Client: The target is an MH2 domain-containing protein from Neoptera, possibly just one domain of it: MLKTPPPPYSRTNVDRIRPEDRAPSEIPILTRNCYESLTTSGDSQMANPSEWCKLAYWELQERVGPLFPVDSPFINVFGNVSERLDGWSLGELGLQNHKATESVLKTRAKIRLGVTLSRELGGSVWLYNRSDQPVFVSSLYLENGLGGPGPIRVPAEHCLCIHAPGGLQTYGWENFNCQGPMGDPNAIRVSFVKGWGTKYSRRDITSCPCWIEILLAPCR

The starting design is a 65-residue minibinder: MKKIDAIELQNKKESLEEFAQELVKENVDEEDLKDYVKEFKAINGAKDLTLEDLKEAIEKAKKSL

The predicted pose of the binder on its target:
């Protein structure tokens, strides 16, 4: 039985995002509003039966913008593009990150058409790389079942099934057995442009300039 | 759009020329090429591949496109 560590993203982003004059005086958690926003994403959500995931955008260790609930069969997740697209614009979210480094800015500019996430009626989730850059994906489904250890590089103009119901470990908080940095069997991580892991100079995803988490809805 | 199998992708053998063409098509940064050398060697078993070999293959691929 293995101990499941918390996700690699950390609370340090909380202190840097907001000044301490935000509710820092309440003692209980002795915490900041950004930590409260993470709790809110888990605690205050009213379940929508058609919602199949929530999306979280990160730049390095900084959580950028609110969680985005998805209740449609597909969602486009894209960067700065000249045409209007339906979906979730990381390019617009990125404008909120005043700490963005040059690496983040360069990577954000390369997202462009980004990816499309699609959920089939049977519950399988597909990622379609619509950008002209690679994207890198990890999930418990991919690591324990079909893809082996570490993130998978999805080249431009390719798509990949990133989750399937009835895989090796689709949900099981009570019997959770995870050896990777993910910790959450329903979380899928996607890094744009830059890979991470043992084959790459970036050892964990919090070193990636632009990445998202796909938080699959549990047994709802 | 081409579907991939994650197990097949992890084990896909391809020539250095094919790999370089993918990297050119994807406009990868030169700073990442050392990571791609590691990736190619891990998949194809080409222990003698150097960064310069990959750079040369990329230049050839650019001329063919």

Where do they meet?

Consultant: The binder's N-terminal loop runs along the target's E157 to L160, and helix 1 reaches the target's L146. Helix 2 faces the target's R153 and P155. Helix 3 and the loop before it bring acidic side chains to the target's K110, K194 and the K199 to S201 loop. All the structures and outcomes here are computed predictions about the interface, not measurements.

Client: Take the starting design as the parent sequence, meaning the best so far. How would you characterise the effect of E26->Q on binding?

Consultant: Favourable: predicted binding improves, and this becomes the parent sequence. In helix 2, E26 forms a salt bridge with the target's R153 and contacts Q133, P134 and P155. Q26 instead lies against P155 and A156, hydrogen bonding to the A156 backbone. The binder's E22 also loses its bridge to R153, while its I4 and N27 gain contacts. A neutral amide may suit this spot better than a charge.

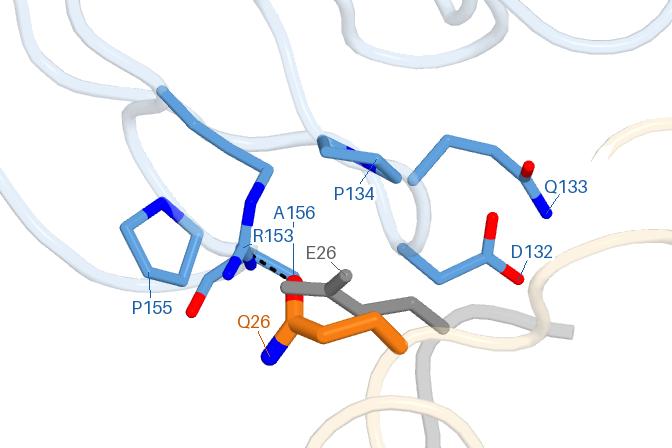
E26->Q, with the old side chain gray, the new one orange, and target residues including Q133, R153, P155 and A156 blue. These views use one predicted model apiece and draw its polar contacts as dashes; the text counts only contacts that most of the models share.

Client: Which binds more tightly, the parent sequence or a variant with K12->Q and K38->Q?

Consultant: The parent sequence is predicted to. The binder's K12 has no lasting target contact, whereas its K38, in helix 3, rests on the target's K199. The variant cannot be placed reliably, and this trial doesn't separate the two edits.

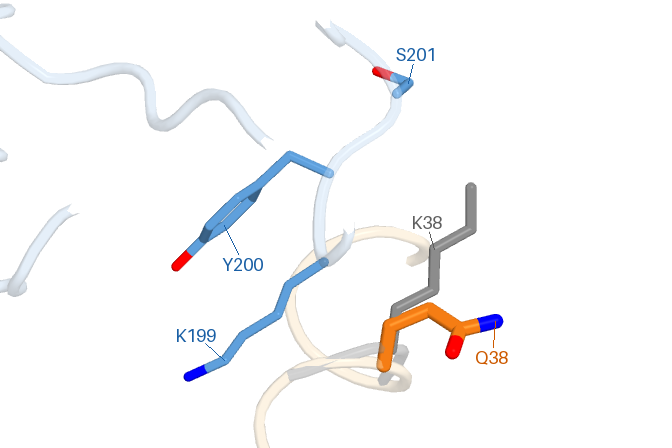
K38->Q beside the target's K199, Y200 and S201.

Client: Briefly, D32->P and binding?

Consultant: It greatly impairs predicted binding. D32, in helix 3, forms a salt bridge with the target's K194, and the variant has no dependable pose. Proline removes the charge and can distort a helix, so either could be responsible.

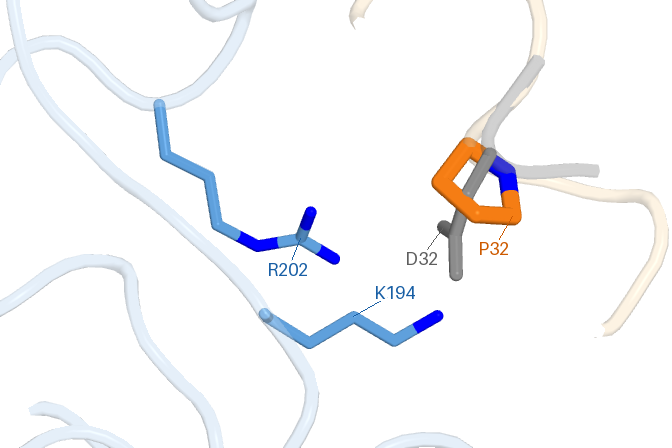
D32->P laid onto the earlier design's pose, near the target's K194 and R202.

Client: What is the effect of E22->R together with S64->E?

Consultant: Strongly favourable: predicted binding improves greatly, and both edits enter the parent sequence. In helix 2, E22 only grazes the target's P155, while R22 lies against the target's R153 despite their like charges. Arginines can stack their flat ends, which might explain that. The binder's Q26 shifts from the target's P155 and A156 to Q133 and P134. Position 64, in helix 4, has no stable target contact before or after. R22 is the likelier contributor, but neither edit is isolated.

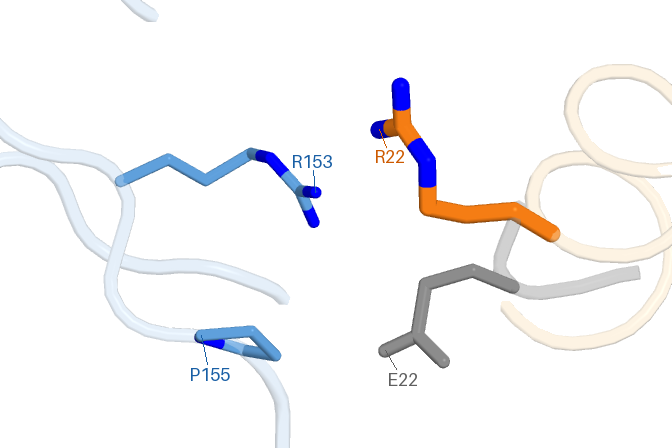
E22->R beside the target's R153 and P155.

Client: Compare a variant carrying N27->L and K38->Q with the parent sequence. Which binds more tightly?

Consultant: The parent sequence, by a wide predicted margin. Binder loop position 27 hydrogen bonds to the target's K110 through its backbone with either side chain. K38 now contacts the target's Y200 and S201 and bonds to the Y200 backbone, whereas Q38 bonds to the T198 backbone and leans on K199 and Y200. These modest shifts don't explain so large a loss.

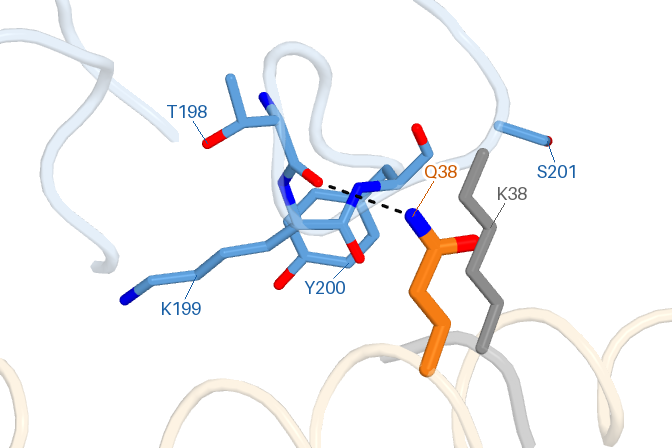
K38->Q beside the target's T198, K199, Y200 and S201.

Client: In short, what does A42->E do?

Consultant: It impairs predicted binding. Both alanine and glutamate at this helix 3 position touch the target's K199, but no salt bridge appears. Burying part of a carboxylate without a partner may cost more than it returns.

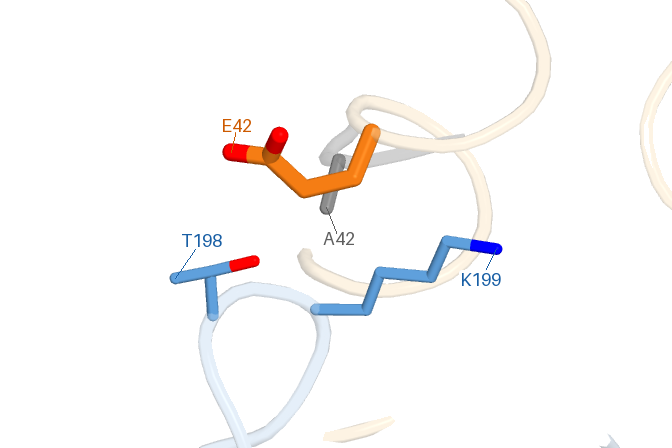
A42->E near the target's T198 and K199.

Client: How would you describe the effect of E31->Q with E39->T?

Consultant: Very unfavourable: modelled binding suffers badly. Both positions are in helix 3. E31 pairs with the target's K106, though it is also near the target's E102, and E39 lies against the target's Y200. No trustworthy pose emerges for the variant. It removes two acids facing a basic surface, and threonine favours helices less, but the blame can't be divided.

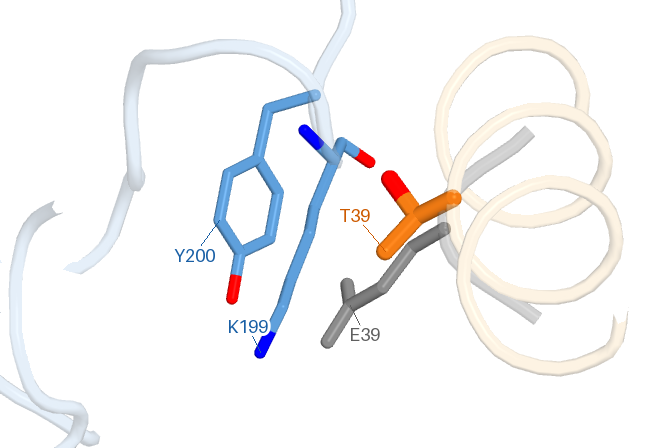
E39->T laid onto the earlier design's pose, by the target's K199 and Y200.

Client: Does the I7->V variant or the parent sequence bind more tightly?

Consultant: Neither; they look equivalent in the predictions, so I7 stays. Both residues, in helix 1, touch the target's L146. This hydrophobic contact apparently tolerates one carbon fewer.

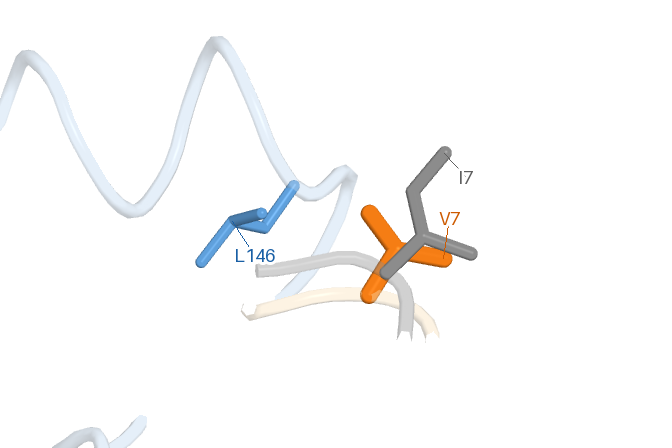
I7->V against the target's L146.

Client: Briefly, K2->L with E39->L?

Consultant: The pair sharply impairs predicted binding and leaves the pose uncertain. The binder's K2 lies against the target's H158 and makes backbone hydrogen bonds with E157 and C159, while its E39 contacts Y200. Leucine could in principle keep those backbone bonds, so losing a charged side chain at either position may be the trouble.

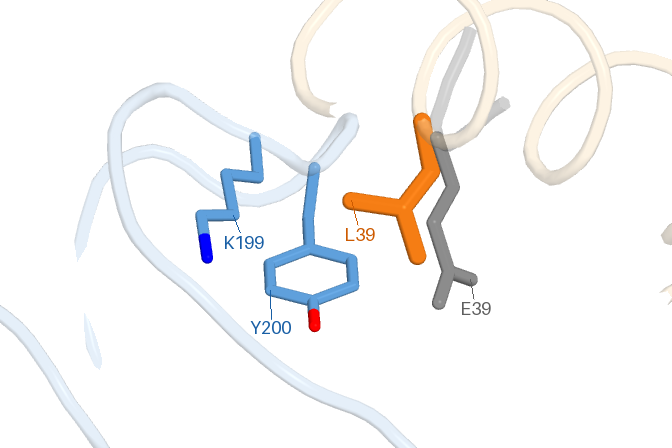
E39->L laid onto the earlier design's pose, near the target's K199 and Y200.

Client: Characterise the effect of R22->M with Q26->E.

Consultant: Strongly unfavourable: predicted binding falls a long way. M22 still touches the target's R153, as R22 does. E26 keeps the contacts of Q26 with the target's Q133 and P134 and adds a salt bridge to R153. Elsewhere, the binder's E31 and D32 gain contacts with K194, and its E39 leaves Y200. The result fits the earlier preference for glutamine at 26, though the methionine may contribute. An extra salt bridge doesn't guarantee a better design.

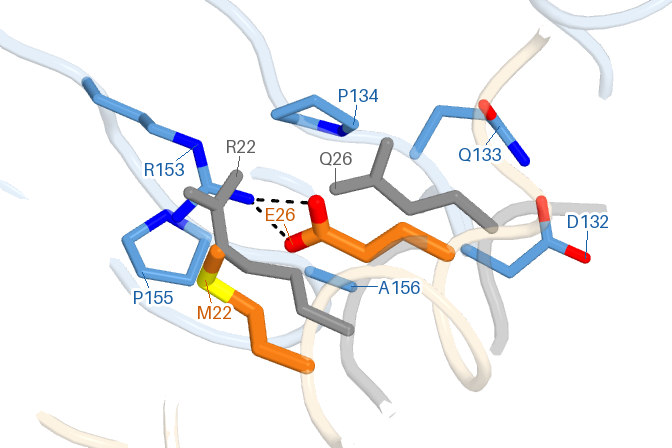
Q26->E and R22->M near the target's Q133, P134 and R153.

Client: With K38->Q alone, which binds more tightly, variant or parent sequence?

Consultant: The parent sequence is expected to. Q38 keeps the hydrogen bond to the target's Y200 backbone but trades contact with S201 for K199. Lysine's longer reach may fit this loop better. The loss is smaller than with N27->L added to the same parent sequence, suggesting that the leucine does harm of its own.

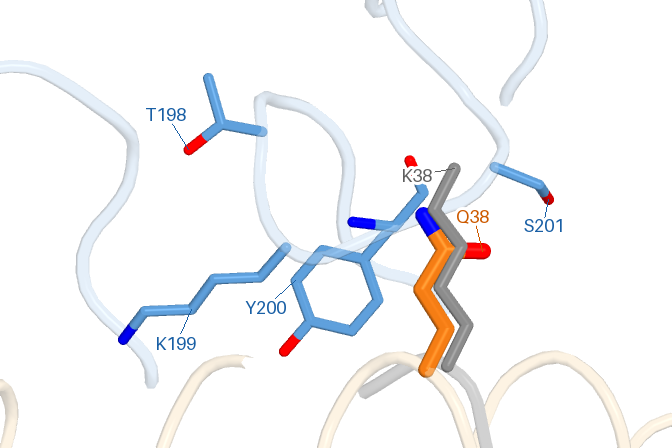
K38->Q alone, beside the target's T198 to S201.

Client: I4->L and binding?

Consultant: It improves predicted binding, and L4 joins the parent sequence. In the N-terminal loop, I4 touches the target's P155 and L160 and pairs its backbone with C159. L4 keeps all that and also reaches V154 and H158, while the binder's A6 settles against the target's L146. Leucine branches farther from the backbone, which may fill this largely hydrophobic patch better.

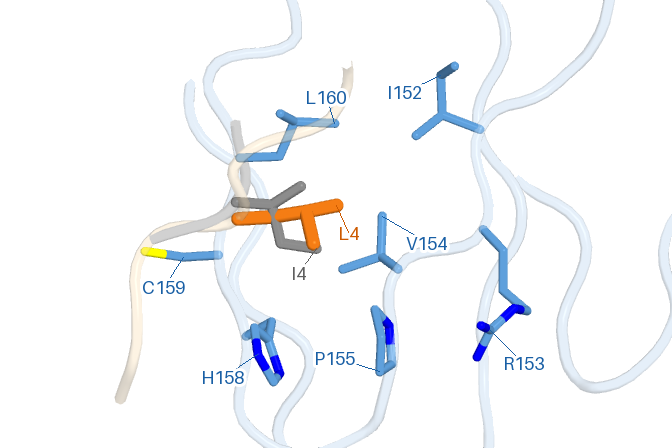
I4->L among the target's V154, P155, H158, C159 and L160.

Client: What effect do A6->G and E39->Q have together?

Consultant: A very unfavourable one: computed binding suffers greatly, and the variant has no reliable placement. Glycine removes the methyl group that touches the target's L146 and may loosen helix 1. The binder's E39 now hydrogen bonds to the target's Y200 as well as resting on it, and glutamine would be a weaker acceptor. Either edit could account for the loss.

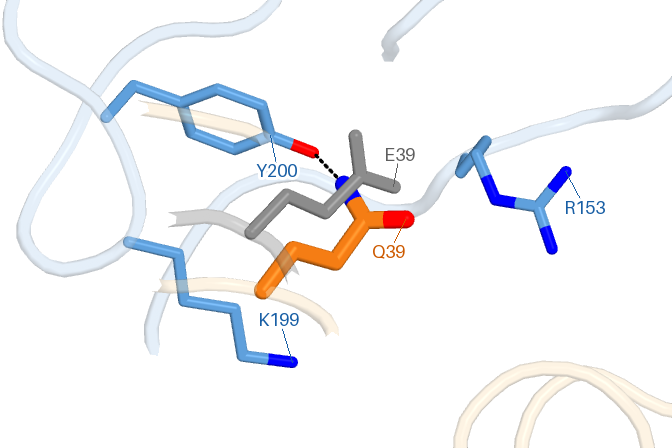
E39->Q with the target's R153, K199 and Y200.

Client: Set R22->Q with E31->R against the parent sequence. Which binds more tightly?

Consultant: The parent sequence, by a large computed margin. The variant's pose is unresolved, but it gives up the arginine that lies against the target's R153 and puts a positive charge where E31 pairs with the target's K106. Repulsion there is plausible, although the edits aren't separated.

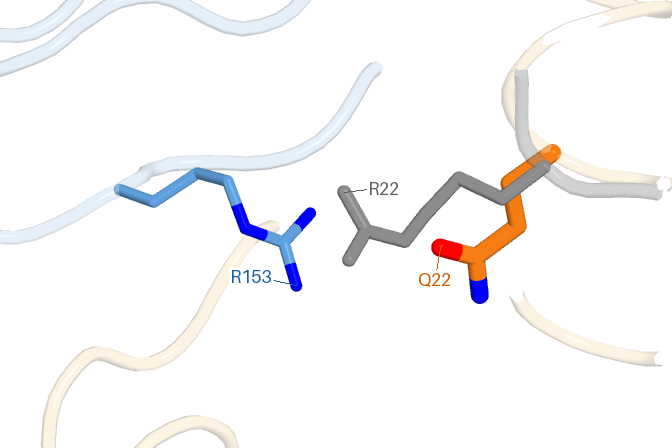
R22->Q laid onto the earlier design's pose, beside the target's R153.

Client: Briefly, Q26->G?

Consultant: It severely impairs predicted binding, with no convincing pose. Q26 lies against the target's P134 and hydrogen bonds to Q133 through its backbone. Glycine still has a backbone, so the likely costs are lost side-chain packing and a less stable helix 2.

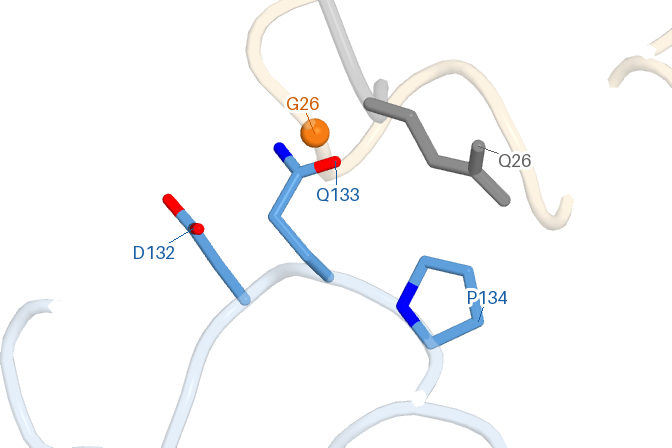
Q26->G near the target's D132, Q133 and P134.

Client: How would you characterise E31->D?

Consultant: Neutral: predicted binding is essentially unaltered, and E31 stays. The shorter aspartate hardly reaches the target's K106, so that salt bridge goes. So do the binder's D29 bridge to K110 and its E39 hydrogen bond to Y200. Negative charge in this region may matter more than those particular pairings.

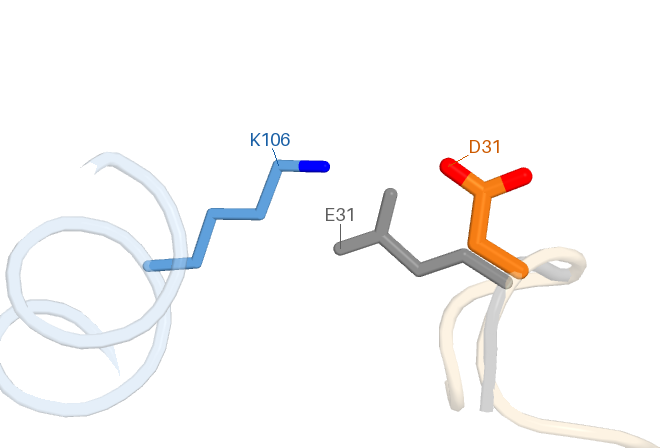
E31->D beside the target's K106.

Client: Which design is best overall?

Consultant: The one carrying I4->L, E22->R, E26->Q and S64->E. It is predicted to bind far better than the starting design, and its modelled interface is confident: MKKLDAIELQNKKESLEEFAQRLVKQNVDEEDLKDYVKEFKAINGAKDLTLEDLKEAIEKAKKEL

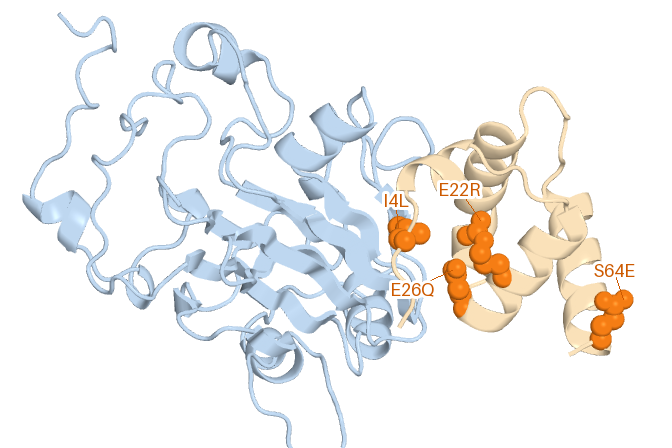
The whole final complex, with the target pale blue, the binder pale orange and the side chains that differ from the start as orange spheres.

Client: What does this target want from a binder?

Consultant: The predictions favour an N-terminal loop whose backbone, at binder positions 2 and 4, pairs with the target's E157 and C159. Leucine suits position 4, and the small or branched hydrophobic residues at 6 and 7 cover the target's L146. In helix 2, they favour glutamine at 26 over glutamate or glycine. Arginine at 22, against the target's R153, also looks good, though it only ever changes alongside another edit.

Towards the target's lysines, the best design keeps acids at 29, 31 and 32, with either acid acceptable at 31. Along the target's K199 to S201 loop, the predictions favour lysine at 38 and alanine at 42. E39 seems worth keeping, with the caveat that all its replacements come in paired edits. They argue against proline or glycine at helical contact positions, probably against leucine at 27, and against adding an acid merely because a positive target residue is nearby.